The starting design is an antibody Fv that sits across the β-strands of its target, a DUF2283 domain-containing protein from Euryarchaeota. All structures and outcomes here are computed rather than measured.

Target sequence: MKVRYDPEADILYILIKEGEVKDTVEVGEDVFIEYGEDEEIIGIEIWQARKSVIPGIVEYIEKAKTAVKA

Starting design: VH: QVQLVQSGAEVKKPGSSVKVSCKASGGFSIRDAVGWVRQAPGQGLEWVGSVLLVKQETNYARKFQGRVTITADKSSNIAYMELTSLRFEDTAVYYCARAPHRSFSSGSDSITYFIDVWGQGTTVTVSS VL: QSALTQPPSASGSPGQSVTISCTGTYNDVRNLNTVSWYQQHAGKVPKLMIFEVSKRPSGVPDRFSGSKSGNTASLTVSGLQAEDEADYYCSSFSFSTLSAVFGGGTKLTVL

Predicted structure:
Amino acid sequence: MKVRYDPEADILYILIKEGEVKDTVEVGEDVFIEYGEDEEIIGIEIWQARKSVIPGIVEYIEKAKTAVKA
Amino acid sequence: QVQLVQSGAEVKKPGSSVKVSCKASGGFSIRDAVGWVRQAPGQGLEWVGSVLLVKQETNYARKFQGRVTITADKSSNIAYMELTSLRFEDTAVYYCARAPHRSFSSGSDSITYFIDVWGQGTTVTVSS
Amino acid sequence: QSALTQPPSASGSPGQSVTISCTGTYNDVRNLNTVSWYQQHAGKVPKLMIFEVSKRPSGVPDRFSGSKSGNTASLTVSGLQAEDEADYYCSSFSFSTLSAVFGGGTKLTVL
């Protein structure tokens, strides 16, 4: 599993399995799943990652800091 | 294989509007963009604007802002460009163009667009 | 908006190599790997020759190559042939802004 981030496009990509992409489906706003042969998942592409993913990560970091201090 | 088929030539008077259609024979992919590029007689290629299909978001070249509307109908796989308040200098061939989305799964180093398929062009002539 | 500058013309004899330059701003050429090249024969529609600076689509001969250095991208046509006589345009098309720009075009003449 490999993770890439393009800061200019603001796209986070998660490679699940190497293979040729046969179909892509939008499964939620700004979230795309790439499917290969026999409906296996090739990758997950997330647009506007600074809005949808990064704040969630920051929130969990702040929760961890608060839990330790308490 | 995707082919882009455009509507036929048009002759228009100054001050009127034109709407050019572009149908993708293999359909558009959801992450693709459709661009519109024009070429006046004896001149180079000039970007008019683009639409991002999944978001229906658009951007237009500054000189066309306020006079151009680009849309896409996902159910029919047809994109449109409408140019209003036509002037003599709008006489050109208008191309639709598919810009496929390249993700990291395809071996791309970065997310970018380029035009891989061009429509046959639609000649718009503005004359009185 | 940024501009891409090309020489208006270039020429070469059959079998020679010709290089066409495309100079832009730092972000149009150097940082985004977005430059593509299009060939247009007279009266025909443009055809993609190079994308992402140096990649060739299937069906484009390997005598067409692309590169960049600094703010300049280059298209090189080696082993020049008569059918290479055409207009050549460089372009960039940004995903993040959904906008494109074209160079002014270079008329390549085969002598």
């Amino acid at each position: 599993m490999k993770v890439r981030y393009d800061p200019e496009a603001d796209i986070l990509y998660i490679l699940i399995k190497e293979g040729e992409v046969k179909d892509t489906v939008e499964v939620g706003e700004d979230v795309f799943i790439e499917y290969g042969e026999d409906e296996e998942i090739i990758g997950i592409e997330i647009w506007q990652a600074r809005k949808s993913v990064i704040p969630g990560i920051v929130e969990y970091i702040e929760k961890a800091k608060t839990a330790v201090k308490a | 294989q995707v082919q882009l088929v455009q509507s036929g030539a048009e002759v228009k008077k100054p001050g009127s509007s034109v709407k050019v259609s572009c149908k993708a024979s293999g359909g558009f992919s959801i992450r693709d963009a459709v661009g519109w590029v024009r070429q006046a007689p004896g001149q180079g290629l000039e970007w008019v604007g683009s639409v991002l299909l999944v978001k229906q978001e658009t951007n237009y070249a500054r000189k066309f802002q306020g006079r151009v509307t680009i849309t896409a109908d996902k159910s029919s796989n047809i994109a449109y460009m409408e140019l209003t308040s036509l002037r003599f200098e709008d006489t050109a061939v208008y191309y639709c163009a598919r810009a496929p989305h390249r993700s990291f799964s395809s071996g791309s180093d970065s997310i970018t667009y380029f035009i891989d398929v061009w429509g046959q062009g639609t000649t718009v002539t503005v004359s009185s | 908006q940024s501009a891409l500058t090309q020489p208006p013309s270039a020429s070469g004899s059959p079998g020679q190599s010709v290089t066409i330059s495309c100079t832009g701003t730092y972000n149009d050429v150097r940082n985004l790997n977005t430059v593509s090249w299009y060939q247009q024969h007279a009266g025909k529609v443009p055809k993609l020759m190079i994308f992402e600076v140096s990649k060739r689509p299937s069906g484009v001969p390997d005598r067409f190559s692309g590169s960049k250095s600094g703010n300049t991208a280059s298209l090189t046509v080696s082993g020049l042939q008569a059918e290479d006589e055409a207009d050549y345009y460089c372009s960039s098309f940004s995903f993040s802004t959904l906008s494109a720009v074209f160079g002014g075009g270079t008329k390549l003449t085969v002598l």

Numbering runs sequentially along each chain. Heavy-chain I30, R31, L52 and V54 cover the patch around target F32 and W47. Heavy-chain R31 also forms salt bridges with target E34 and E45, and heavy-chain K55 with target E29 and D30. CDR-H3 reaches across to target R4, D6, I11 and Y13, while light-chain F95 rests against target A9, I11 and W47.

## Two phenylalanines and a serine

What happens with heavy-chain F104I and light-chain F95G + S96P?

The modelled interface deteriorates. Heavy-chain I104 keeps target R4 and Y13 but loses D6. Light-chain G95 has no side chain to cover target A9, I11 and W47, and light-chain P96 touches target A9 instead of E8. Heavy-chain S105 gains a hydrogen bond to target Y13, but the lost packing probably outweighs it.

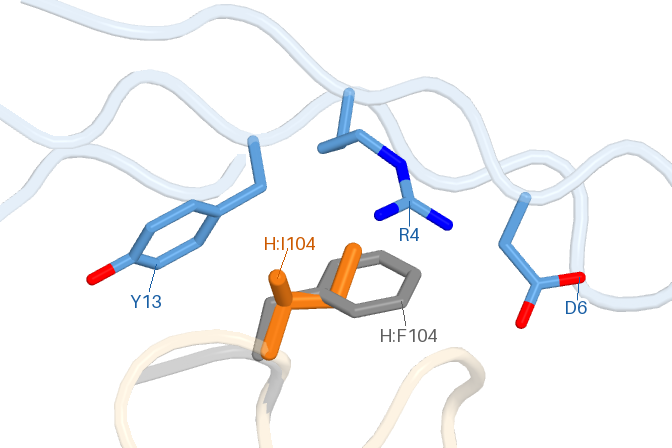
Heavy-chain F104I beside target R4, D6 and Y13, with the old side chain gray, the new one orange and target residues blue. Each close-up shows one of several predicted models, with close polar atoms joined by dashes; the discussion ignores those that don't recur across predictions.

## Neighbors in CDR-H3

How does heavy-chain F104Y + S105R fare?

It is computed to be unfavorable. Heavy-chain Y104 loses the contact with target D6. Heavy-chain R105 stays on target Y13 and reaches V21, I42 and the G19 backbone, but gives up serine's hydrogen bond to target E34. Touching more residues need not mean fitting better.

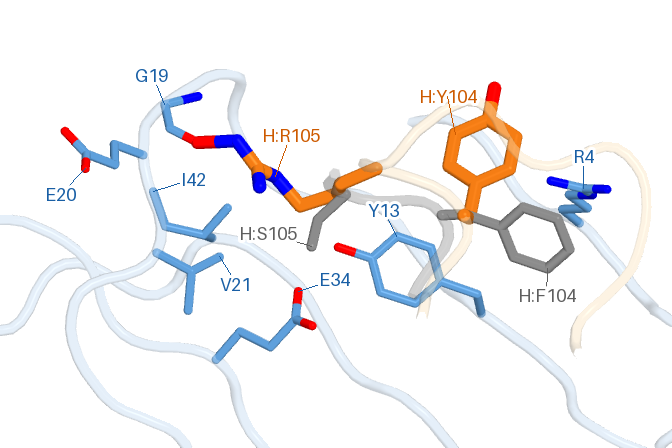
Heavy-chain F104Y + S105R with target R4, Y13, V21, E34 and I42.

## Prolines and an alanine

What about heavy-chain L52P + S105A with light-chain L32P?

This candidate is predicted to be severely damaging. Heavy-chain P52 loses leucine's packing against target W47, and heavy-chain K55 leaves that ring too. Heavy-chain A105 only grazes target Y13 and cannot hydrogen-bond to E34. Light-chain position 32 has no stable contact either way, though both prolines could distort their loops.

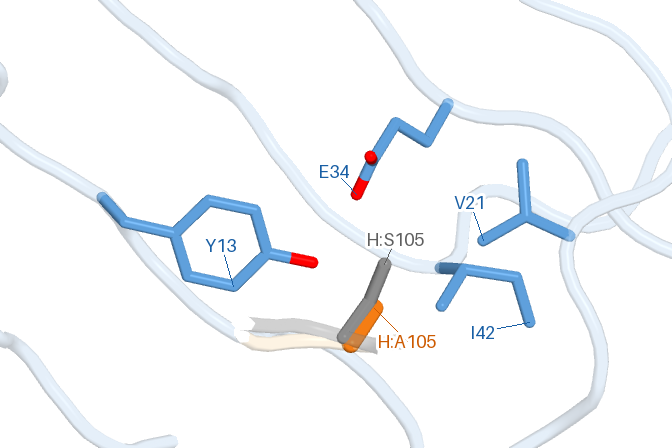
Heavy-chain S105A among target Y13, V21, E34 and I42.

## A glycine and a tyrosine

Does heavy-chain S105G with light-chain L32Y make a difference?

Hardly: the pair is predicted to be tolerated, and the baseline stays. Heavy-chain G105 trades serine's contacts with target Y13 and E34 for a backbone hydrogen bond to Y13, suggesting that the hydroxyl is dispensable. Light-chain Y32, like the leucine, makes no lasting contact.

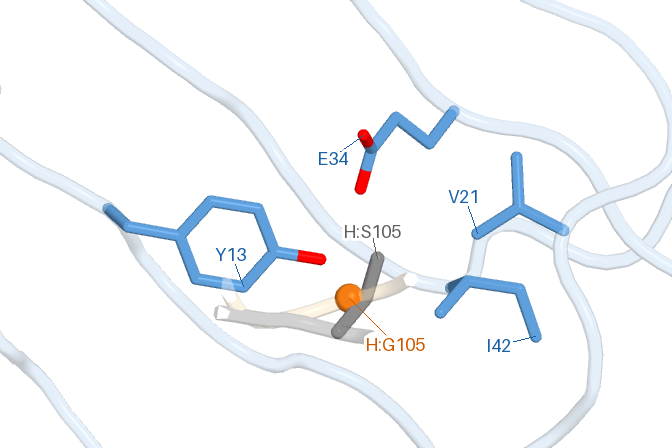
Heavy-chain S105G near target Y13, V21, E34 and I42.

## Rings at 54 and 111

What does heavy-chain V54F + I111H do?

It is less likely to bind, by the model. Heavy-chain F54 meets target F32 and W47 as valine does, and heavy-chain H111 adds hydrogen bonds to target D6 and E45. However, heavy-chain I30 loses target V25 and E26, and heavy-chain K55 loses target W47. The rings may displace their neighbors.

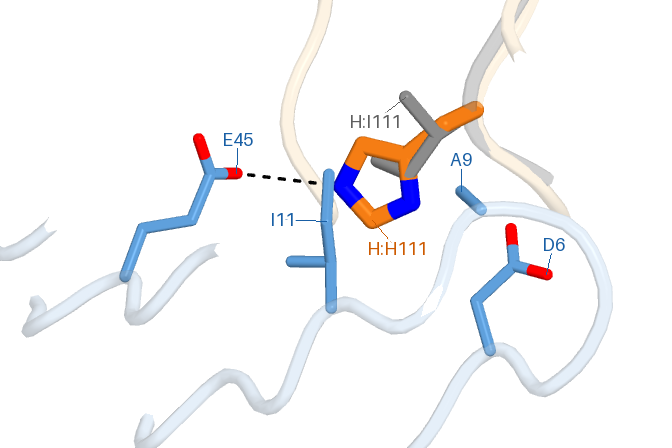
Heavy-chain I111H with target D6, A9, I11 and E45.

## Nonpolar residues in CDR-H3

How does heavy-chain A99L + F104M + I111V compare?

It is predicted to be advantageous and becomes the baseline. Heavy-chain M104 retains target R4, D6 and Y13, adds Y5 and I11, and makes a backbone hydrogen bond to R4. Flexible methionine may follow this surface better than a rigid ring.

Heavy-chain V111 keeps its backbone bond to target D6 and its packing on I11, but no longer packs against D6 or A9. Heavy-chain position 99 still has no stable contact, and heavy-chain S105 loses its bond to target E34. No single replacement can be credited.

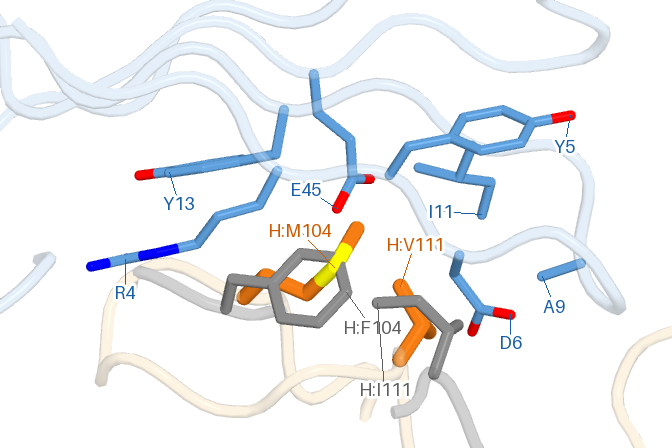
Heavy-chain F104M + I111V against target R4, Y5, D6, I11 and Y13.

## Along CDR-H3

What comes of heavy-chain S105H + D109I + Y113F?

The combination is predicted to be harmful. Heavy-chain H105 keeps target Y13 and adds V21 and a backbone hydrogen bond to R4. Heavy-chain position 109 still skims target Y5 and D6, while heavy-chain F113 loses a faint contact with target W47. These contacts do not explain the decline.

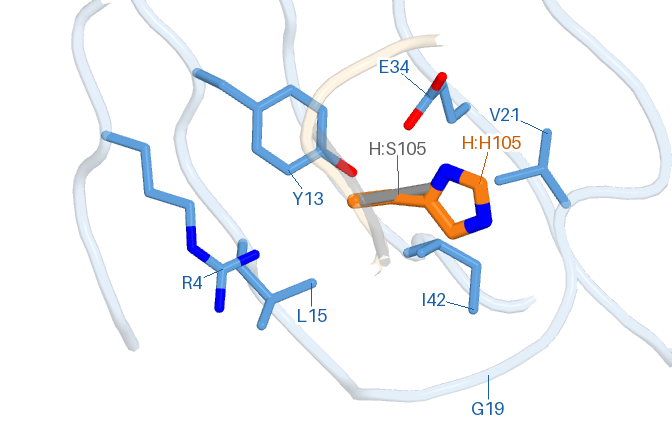
Heavy-chain S105H with target R4, Y13 and V21.

## Three different loops

What follows from heavy-chain R31K + G107Y with light-chain F95M?

The modelled interface deteriorates. Heavy-chain K31 preserves both salt bridges and the hydrogen bond to target T24, losing only packing against E34. Heavy-chain Y107 brushes target R4, as glycine does. Light-chain M95 keeps target A9 but exchanges I11 and W47 for E8, and that lost hydrophobic cover is a plausible cost.

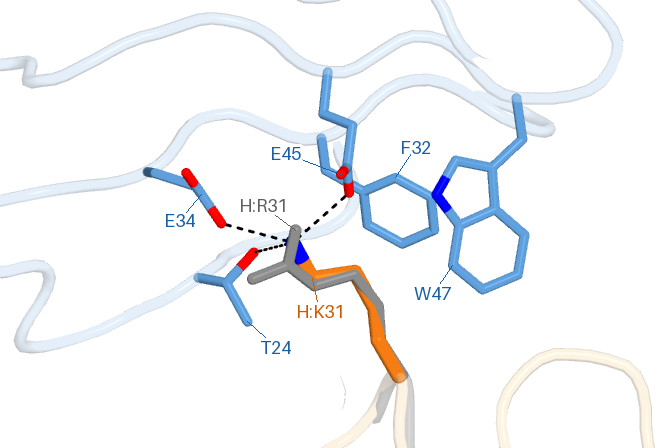
Heavy-chain R31K among target T24, F32, E34, E45 and W47.

## Positions 33 and 56

And heavy-chain A33I + Q56G?

This pair is computed to be favorable and is carried forward into the baseline. Neither position holds a contact with the target before or after, so contacts cannot account for the gain. The replacements may help shape CDR-H1 and CDR-H2.

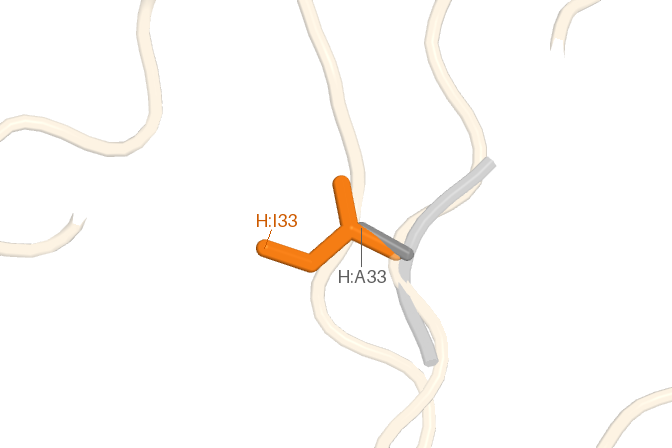
Heavy-chain A33I, with no target residue near enough to draw.

## CDR-H2 and CDR-L3

What is the effect of heavy-chain L52Y with light-chain S96T?

The candidate is far less likely to bind, by the model. Heavy-chain Y52 still meets target W47, but light-chain F95 loses that residue and heavy-chain I30 loses target T24. Light-chain T96 only grazes target E8, against which serine packs. Tyrosine may fit poorly among the side chains surrounding the tryptophan.

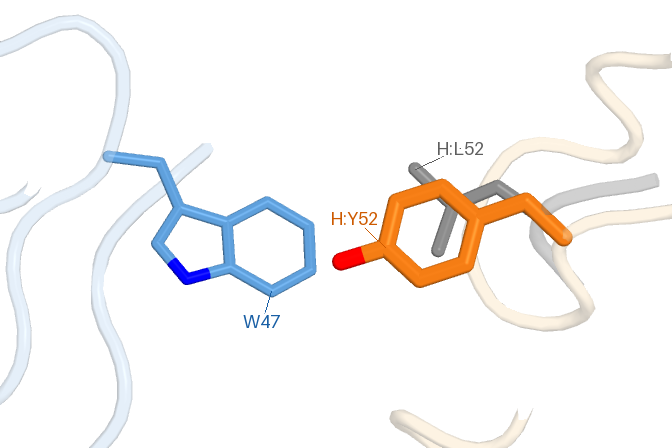
Heavy-chain L52Y beside target W47.

## Small side chains

Does heavy-chain S105A + T112S matter?

It is predicted to be harmless, with no clear gain, so the baseline is kept. Heavy-chain A105 rests on target Y13 as serine does, and heavy-chain position 112 has no stable contact in either form. This hints that the prolines drove the earlier decline involving heavy-chain S105A, although the baseline has since changed.

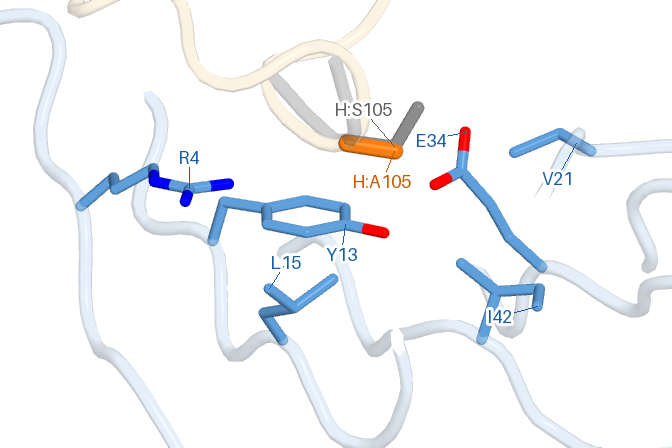
Heavy-chain S105A near target Y13, V21 and E34.

## Charges and a ring

Where does heavy-chain K55R + M104Y with light-chain R30G lead?

The result is computed to be unfavorable. Heavy-chain R55 bridges to target E26 and D30 instead of E29 and D30, and leaves W47. Heavy-chain Y104 reaches target L15 but loses Y5, D6 and I11. Light-chain G30 forfeits arginine's salt bridge with target E8. Any of these losses could contribute, and new contacts from heavy-chain S105 to target E34 and light-chain L32 to target E8 do not compensate.

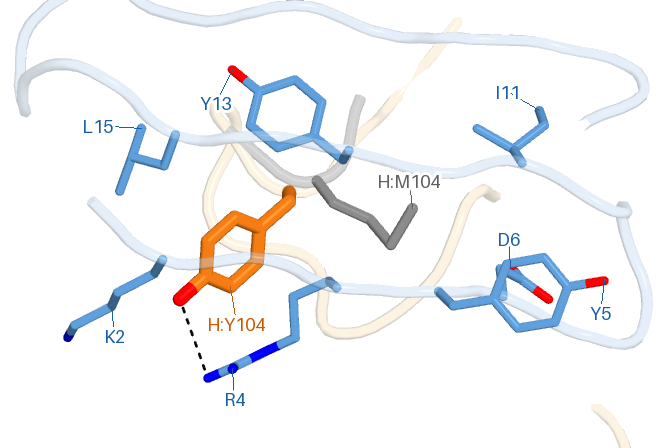
Heavy-chain M104Y with target R4, Y5, D6, I11, Y13 and L15.

## Around the target tryptophan

How does heavy-chain L52Y + Y113D turn out?

The modelled interface deteriorates sharply. Heavy-chain positions 52, 101 and 113 all lose touch with target W47, while heavy-chain S103 gains packing on target Y13. Both candidates containing heavy-chain L52Y fall steeply, which casts suspicion on it, though it is never tested alone.

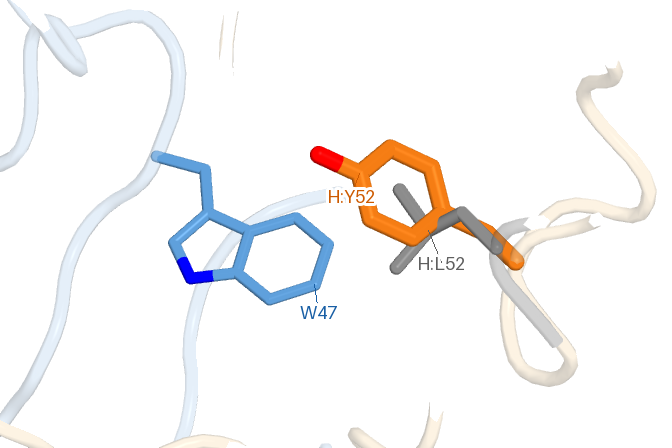
Heavy-chain L52Y and target W47.

## Positions 52, 109 and 110

What happens with heavy-chain L52V + D109Y + S110T?

These replacements are predicted to be damaging. Heavy-chain V52 keeps target W47, heavy-chain Y109 packs on target R4 instead of skimming Y5 and D6, and heavy-chain T110 still grazes target D6. The contacts show no clear cause, though valine may fill leucine's space less well.

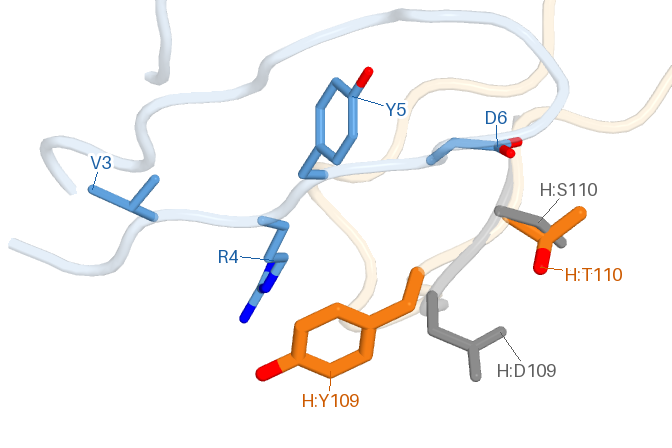
Heavy-chain D109Y + S110T beside target V3, R4, Y5 and D6.

## Shifting charge in CDR-H3

What does heavy-chain S103K + S108N + D109A bring?

It is less likely to bind, by the model. Heavy-chain K103 replaces serine's hydrogen bond to target E34 with salt bridges to E34 and E45 and packing on Y13. Yet heavy-chain H101 loses target W47, and heavy-chain S105 loses target Y13. Heavy-chain positions 108 and 109 remain peripheral. Lysine may disturb the loop while competing for glutamates that heavy-chain R31 already serves.

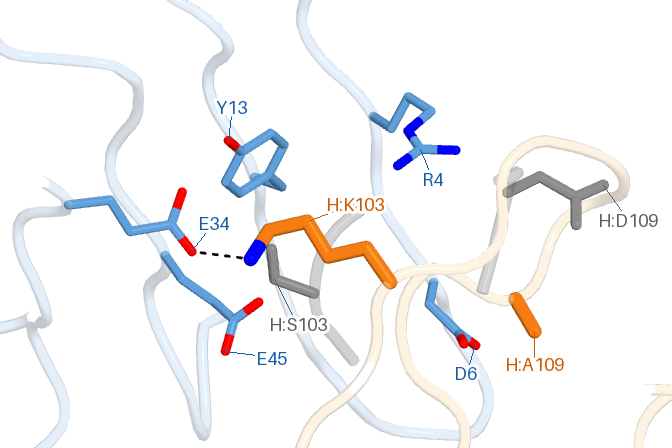
Heavy-chain S103K + D109A with target R4, D6, Y13, E34 and E45.

## Two serines

How about heavy-chain S103V + S105G?

The pair is predicted to be harmful. Heavy-chain V103 packs on target Y13 but cannot hydrogen-bond to E34. Heavy-chain G105 leaves target Y13 and merely brushes R4, and heavy-chain M104 loses its backbone bond to target R4. Since glycine at 105 is tolerated on the earlier baseline, the lost serine at 103 is the likelier cause.

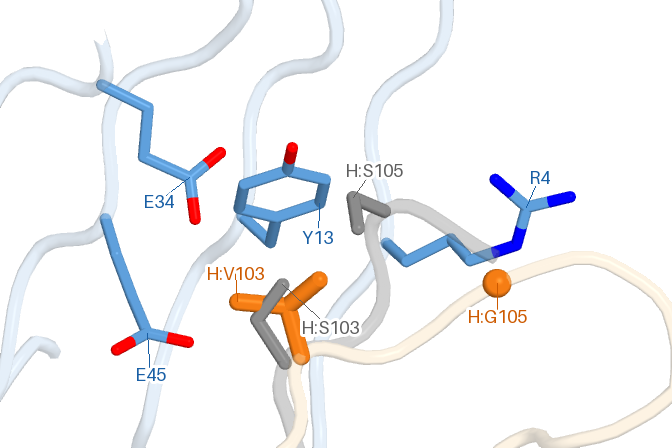
Heavy-chain S103V + S105G with target R4, Y13, E34 and E45, the old binder laid onto the new pose.

## What this target wants

The best design carries heavy-chain A33I + Q56G + A99L + F104M + I111V. It is predicted to bind far better than the start, with a confidently modelled interface.

Final design: VH: QVQLVQSGAEVKKPGSSVKVSCKASGGFSIRDIVGWVRQAPGQGLEWVGSVLLVKGETNYARKFQGRVTITADKSSNIAYMELTSLRFEDTAVYYCARLPHRSMSSGSDSVTYFIDVWGQGTTVTVSS VL: QSALTQPPSASGSPGQSVTISCTGTYNDVRNLNTVSWYQQHAGKVPKLMIFEVSKRPSGVPDRFSGSKSGNTASLTVSGLQAEDEADYYCSSFSFSTLSAVFGGGTKLTVL

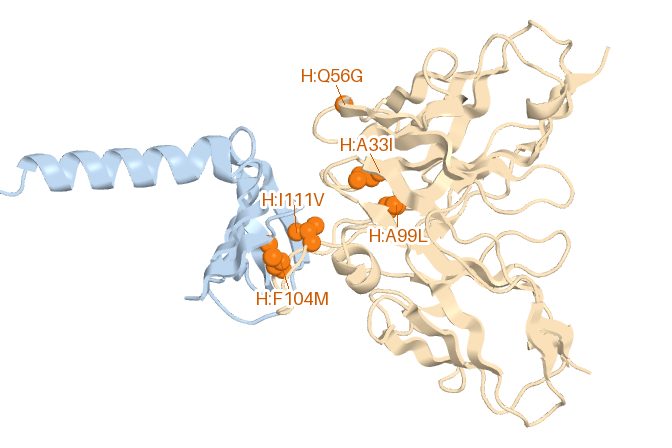
The final complex, with the target pale blue, the binder pale orange and side chains that differ from the start as orange spheres.

The predictions favor snug nonpolar cover around target F32 and W47, supplied by heavy-chain I30, L52 and V54 and the aromatic light-chain F95. They favor positive charges at heavy-chain R31 and K55 and light-chain R30, facing the target's acidic residues, with heavy-chain H101 and S103 hydrogen-bonding to target E45 and E34. Along target R4 to Y13, they favor flexible heavy-chain M104 and compact V111, each making a backbone hydrogen bond, and a small residue at heavy-chain 105.

Because every candidate combines replacements, individual preferences are inferences. The predictions argue most strongly against tyrosine or proline at heavy-chain 52, and also against tyrosine at heavy-chain 104, bulk at heavy-chain 103 or 105, and new polar contacts that come at the expense of packing around target W47.